Interviewer: What is the target, and where does the binder sit?

Designer: It is a bacterial protein containing a resolvase/invertase-type recombinase catalytic domain. The site is a helical surface rich in lysine and arginine, with a tyrosine among them.

Interviewer: The target sequence is: MKKIFNLTAPNKKPERQADSVKYEIKKYIKRERRKELPEGHSCWELDCKIGKDQNQAQVITPDRFSSMIDEFVAQGCESIYVEVLSRAGHRPKKK

The starting minibinder, 65 residues long, is: SREELLDLLVDLDDALDDGDERRARYYIRRLRRFLRENPSPDYDWYREVLREYVRRFERRYGRFQ

The two are predicted to dock like this:
Amino acid sequence: MKKIFNLTAPNKKPERQADSVKYEIKKYIKRERRKELPEGHSCWELDCKIGKDQNQAQVITPDRFSSMIDEFVAQGCESIYVEVLSRAGHRPKKK
Amino acid sequence: SREELLDLLVDLDDALDDGDERRARYYIRRLRRFLRENPSPDYDWYREVLREYVRRFERRYGRFQ
């Protein structure tokens, strides 16, 4: 997914619009992680970016989308660029 | 929390897409309970989204009890 999300809408406060954007991203991530894995792979890895536009997008982990969106809302941003690309990989890292 | 509500809504969407009435009913009950126990207007968006999912559930399975 490479998409521009509006953080403002005519009939919504920015916080409500932000909830909608967070929901769409979470839904997309969960559906990507549920996809059937190619043979020889054990998990989906997600390459995530967020920024004011594609050129300013910074690499993040998926768990940071909600906090980053809240930060952009607090800055008064009207829109954000979000990138979520899935890549087949092998077992998640262990702690 | 808001993150937990978002996760429950995603789980509900998946259950409805999968045609899993039992799981969809469970997630609707969980969401309704949380929102009833937390009447703050801060959760109004979640109530609106849940209402839409309940309508989708009812079209397929009949009125939610």

How do they meet?

Designer: The binder's first helix lays L6, L9 and V10 around target Y23, while its acidic residues pair with target K26, K30, R31 and R34. Its third helix adds W45, Y46 and Y53. All structures and effects on binding here are computed predictions, not measurements. Each variant is built on the best design so far, the incumbent, and compared with it.

Interviewer: What happens with V10Y, in the first helix?

Designer: It comes out far behind in the prediction. The valine fits among target Y23, K26, K27 and K30, where a tyrosine may be too bulky. The variant cannot be placed reliably on the target, so there are no new contacts to check that against.

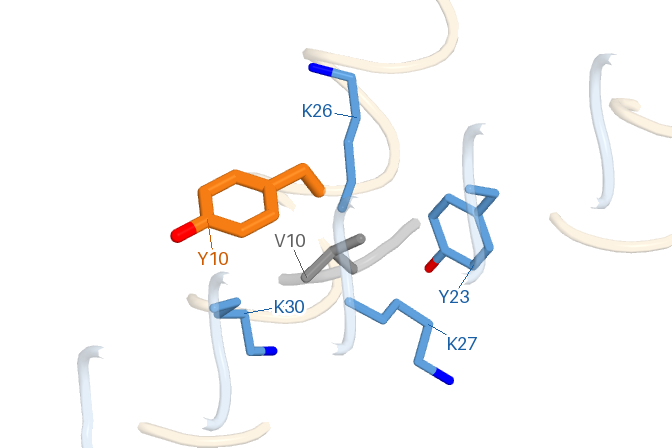
V10Y is shown with the old side chain gray, the new one orange, and target Y23, K26, K27 and K30 blue. Throughout, dashed lines are the polar contacts of just the one model drawn; the text counts only contacts that most of the models share.

Interviewer: And W45F, in the third helix?

Designer: The prediction puts it far ahead, making it the incumbent. Tryptophan lies against target D19, S20 and Y23, whereas phenylalanine rests on target R16. The first helix adjusts too: binder D13 gains a salt bridge to target K27, while binder V10 loses some packing. The smaller ring may let the whole binder settle differently.

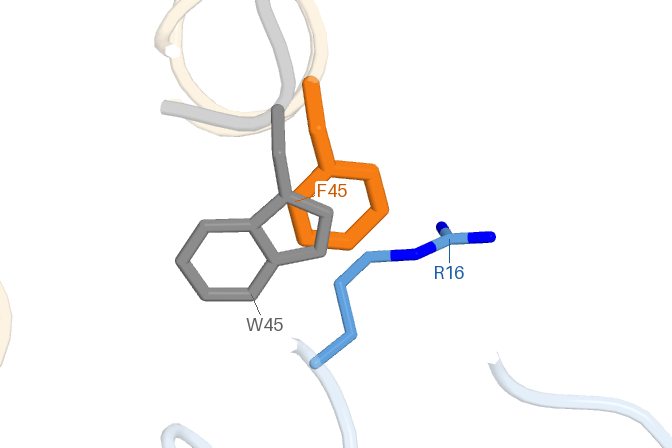
W45F appears beside target R16, with the old binder laid onto the new pose.

Interviewer: What about F45W together with Y46N?

Designer: That pair comes out far behind. Tryptophan spreads over target R16, D19, S20 and Y23, but the shorter asparagine loses the tyrosine's hydrogen bond and packing with target D19. Given the previous variant, restoring tryptophan could explain much of the drop, so the cost of Y46N itself is unclear.

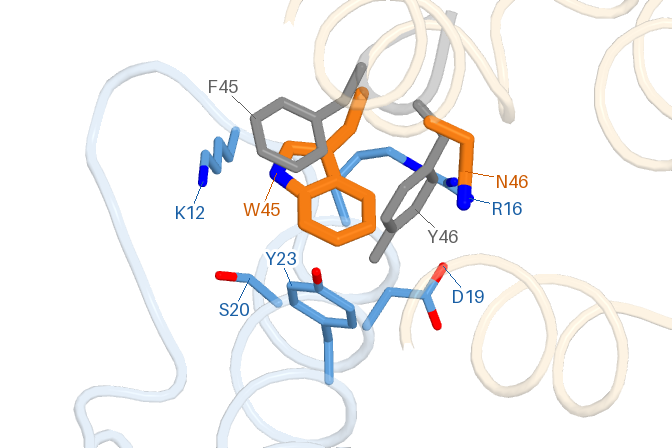
F45W and Y46N are drawn near target R16, D19, S20 and Y23, with the old binder overlaid on the new pose.

Interviewer: How do L9V and D14E fare in the first helix?

Designer: They come out ahead in the prediction, and both join F45 in the incumbent. Valine still touches target Y23, as leucine does. Glutamate keeps the salt bridges to target K30 and R34, gives up one to K27, and adds packing against R34. Its extra methylene may suit those long basic side chains, though neither swap can be credited alone.

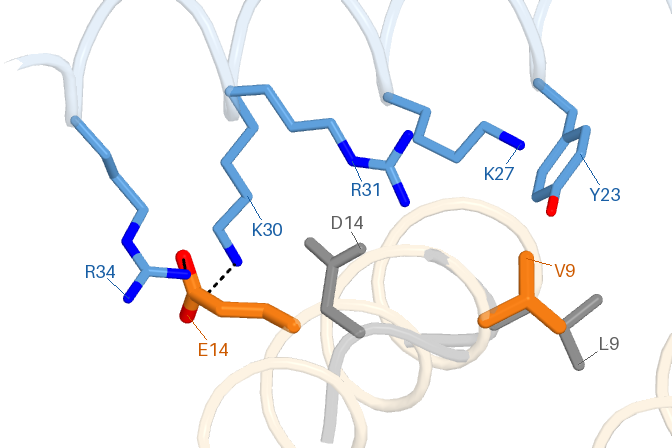
L9V and D14E are shown with target Y23, K27, K30, R31 and R34.

Interviewer: Suppose the same helix takes L6F and V10F?

Designer: The variant lands far behind. F6 keeps leucine's partners, target K22, Y23 and K26, while F10 touches target Y23 in place of K30. Binder D11 and D13 lose their respective salt bridges to target K30 and R31, although others form. Two rings may crowd this face and disturb its charge pairing.

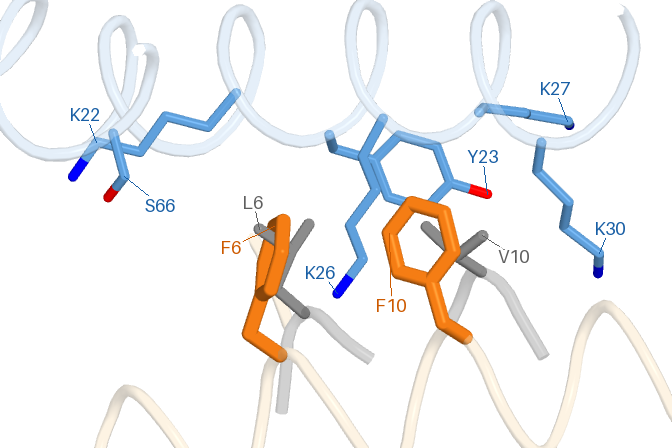
L6F and V10F appear among target K22, Y23, K26, K27 and K30.

Interviewer: And L6F paired with L50F?

Designer: Again the prediction leaves it far behind. F6 meets the same target residues as leucine, and position 50, in the third helix, has no lasting target contact in either form. Binder V49 loses its packing on target Y23. L6F is common to both setbacks, which makes it suspect, but it never appears alone.

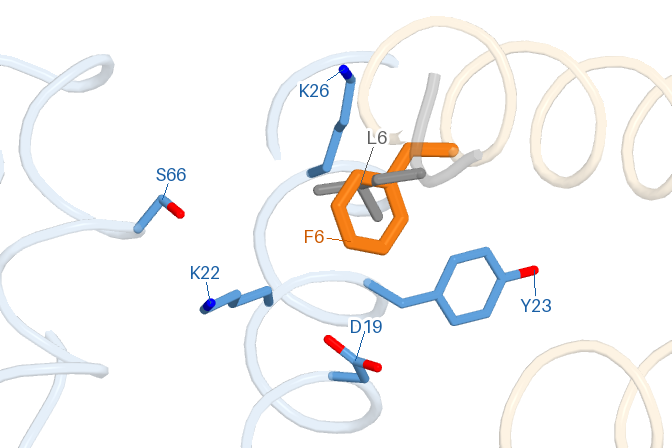
L6F is shown with target D19, K22, Y23, K26 and S66.

Interviewer: What does L6V with D13E do?

Designer: It comes out far behind the incumbent. Valine reaches only target K26, letting go of K22 and Y23. Further along the first helix, E13 keeps the salt bridge to target R31 and replaces packing on K27 with another bridge. The lost packing at position 6 plausibly outweighs that extra pairing, though the effects are not separated.

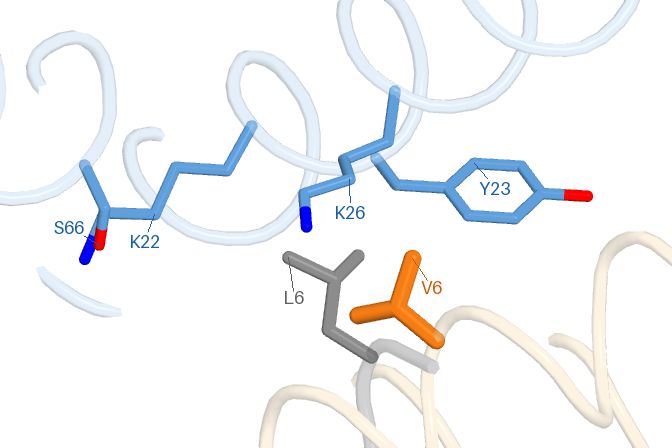
L6V is drawn beside target K22, Y23, K26 and S66.

Interviewer: How about F45L alone?

Designer: That falls far behind in the prediction. In the current incumbent, F45 covers target R16, D19, S20 and Y23, while leucine merely grazes R16. Binder E48 also loses its salt bridge to target R16. The patch seems to favor a flat ring, broader than leucine but smaller than tryptophan.

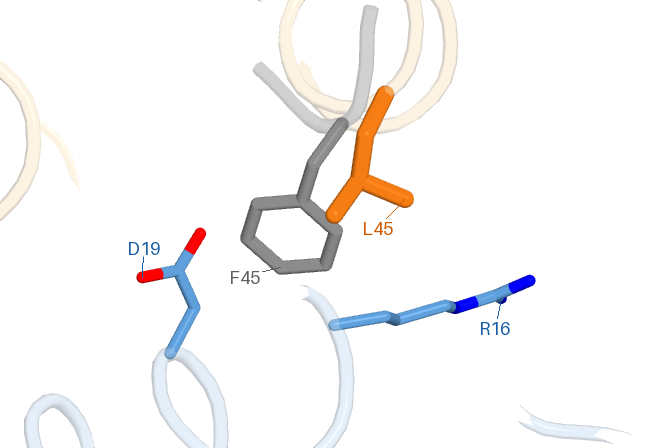
F45L appears near target R16 and D19, with the old binder superimposed on the new pose.

Interviewer: What comes of D11E and R60Q?

Designer: They come out about level, and neither is kept. Either acid at position 11 forms a salt bridge with target K30, suggesting that length matters little there. Position 60, in the third helix, has no regular partner on the target as arginine or glutamine.

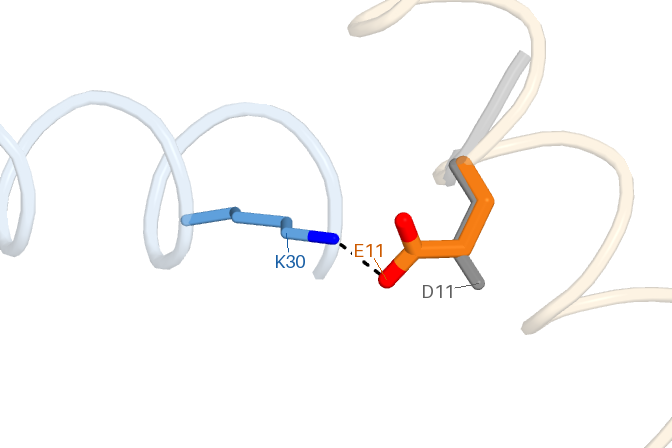
D11E is shown with target K30.

Interviewer: And L6Q with Y46A?

Designer: In the prediction, this pair ends up far behind. Glutamine still lies against target Y23 and K26 and hydrogen-bonds to the backbone of D19, but no longer packs against K22. Alanine loses the tyrosine's contact with target D19. Placing a polar group in a packed spot could be costly, as could removing the ring.

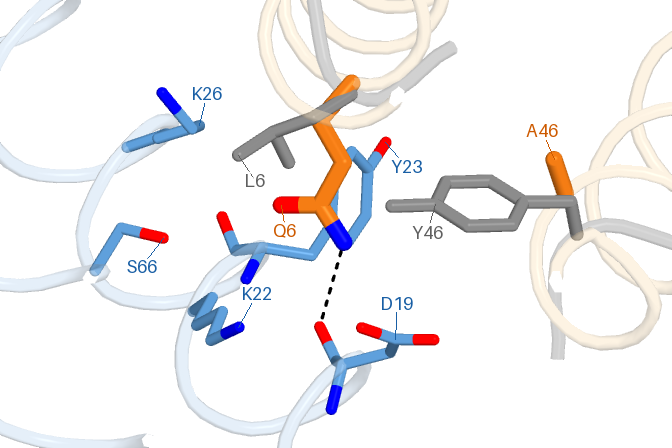
L6Q and Y46A are drawn with target D19, K22, Y23 and K26.

Interviewer: What about L6I by itself?

Designer: It comes out behind, though less severely. Isoleucine holds on to target K22 and K26 but loses Y23, as does binder V49. Since isoleucine and leucine are the same size, shape is the likely reason: branching next to the backbone leaves less bulk at the tip to meet the target's ring.

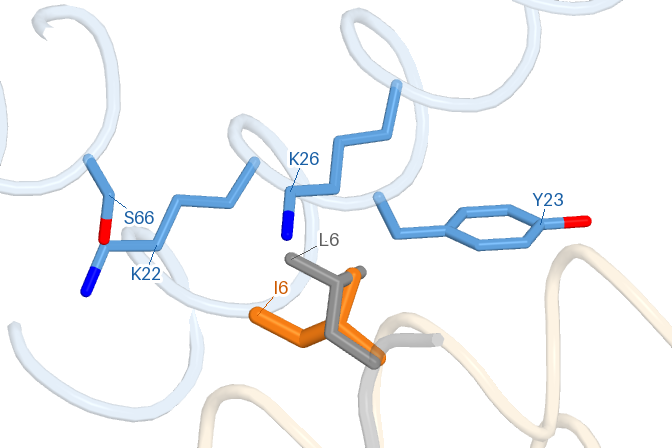
L6I appears with target K22, Y23, K26 and S66.

Interviewer: And L6P?

Designer: Proline comes out far behind. Of leucine's partners it retains only target K26, and binder D13 and E14 lose their packing on target K27 and K30. Proline also lacks the backbone hydrogen that a helix uses for bonding, so it may distort the first helix.

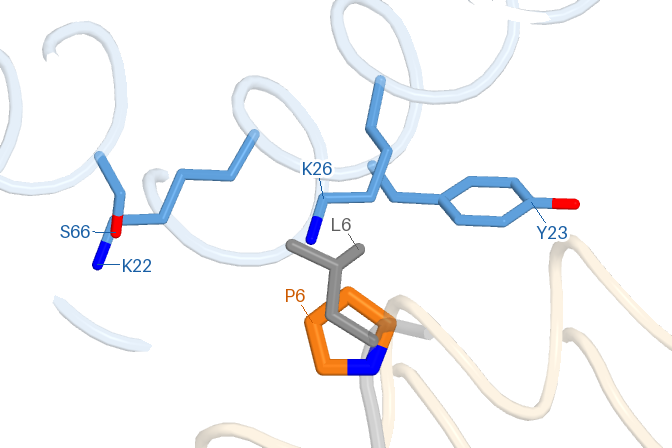
L6P is shown beside target K22, Y23, K26 and S66.

Interviewer: How does R2S with Y53D compare?

Designer: It comes out ahead in the prediction, and both swaps enter the incumbent. Serine, early in the first helix, gives up arginine's salt bridge to target D19. Aspartate only brushes target Y23, where tyrosine offers packing and a hydrogen bond. Those losses do not explain the gain, but a shift elsewhere might. Binder E3 pairs with target K26, binder V10 meets target Y23, and binder D42 makes a backbone hydrogen bond to target R16, which loses its contacts with binder F45 and E48.

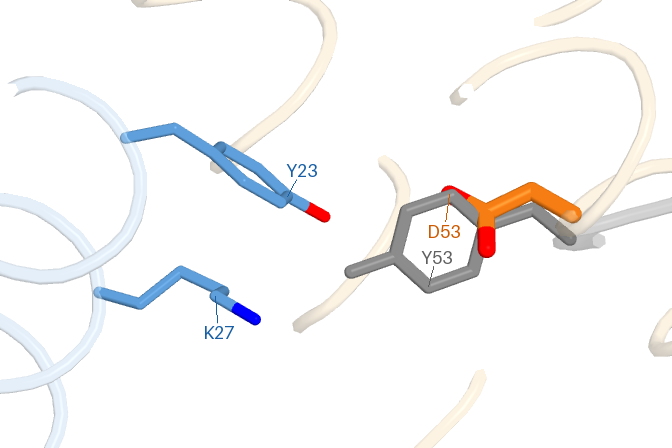
Y53D is drawn with target Y23 and K27.

Interviewer: What does R60Q do on its own?

Designer: The prediction is essentially a tie, so R60 stays. Neither side chain engages the target consistently, which fits the level result when this swap accompanies D11E.

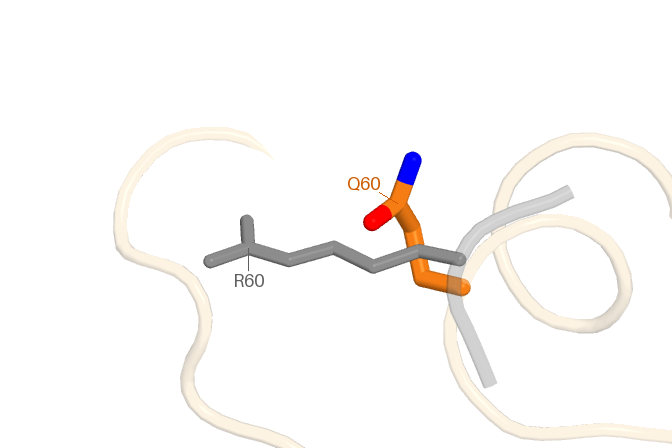
R60Q is shown with no target residue near enough to draw.

Interviewer: And D42S with D44T, where a loop leads into the third helix?

Designer: They come out roughly even with the incumbent, which stands. S42 loses the backbone hydrogen bond to target R16 and just skims D19, while position 44 only grazes R16 either way. Binder F45 and E48 regain their contacts with that arginine, perhaps compensating.

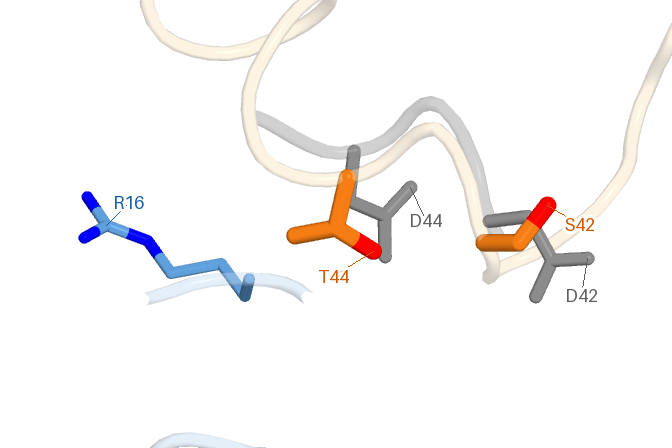
D42S and D44T appear beside target R16.

Interviewer: What about D53L?

Designer: It comes out about level in the prediction and is not kept. Leucine, like aspartate, makes only glancing contact with target Y23. That suggests the earlier gain from R2S and Y53D does not depend on a negative charge at position 53.

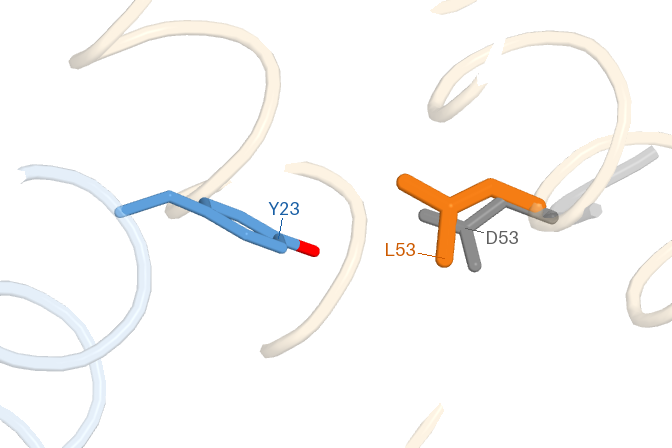
D53L is shown with target Y23.

Interviewer: Which design is best overall?

Designer: The one carrying R2S, L9V, D14E, W45F and Y53D. It comes out far ahead of the start in the prediction, with a confidently modelled interface. Its sequence is: SSEELLDLVVDLDEALDDGDERRARYYIRRLRRFLRENPSPDYDFYREVLREDVRRFERRYGRFQ

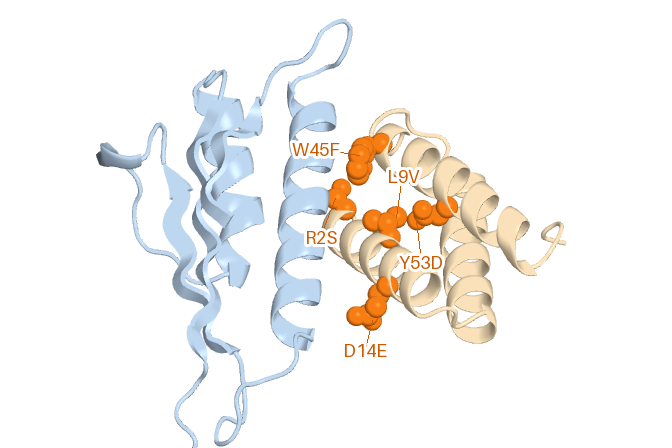
The whole final complex shows the target in pale blue and the binder in pale orange, with side chains that differ from the start as orange spheres.

Interviewer: So what does this target want from a binder?

Designer: The predictions favor a closely fitted hydrophobic patch around target Y23. That means leucine at binder position 6, spanning target K22, Y23 and K26, a compact valine at 10, and phenylalanine at 45, against target D19, S20 and Y23. Binder V9, Y46 and V49 complete the patch.

Alongside it, they favor acids facing the target's basic side chains: binder E3 and D7 at target K26, binder D11 and E14 at target K30, binder D13 and D17 at target R31, and binder E14 and D18 at target R34. That pattern rests mostly on modelled contacts, since no variant removes those charges. Binder positions 42, 44, 53 and 60 appear more tolerant.

The predictions argue against tyrosine at 10, tryptophan or leucine at 45, and isoleucine or proline at 6. Other replacements at 6, phenylalanine at 10 and removal of Y46 also look risky, though they occur only in paired swaps. At the center of this site, side-chain shape seems to count for more than added bulk.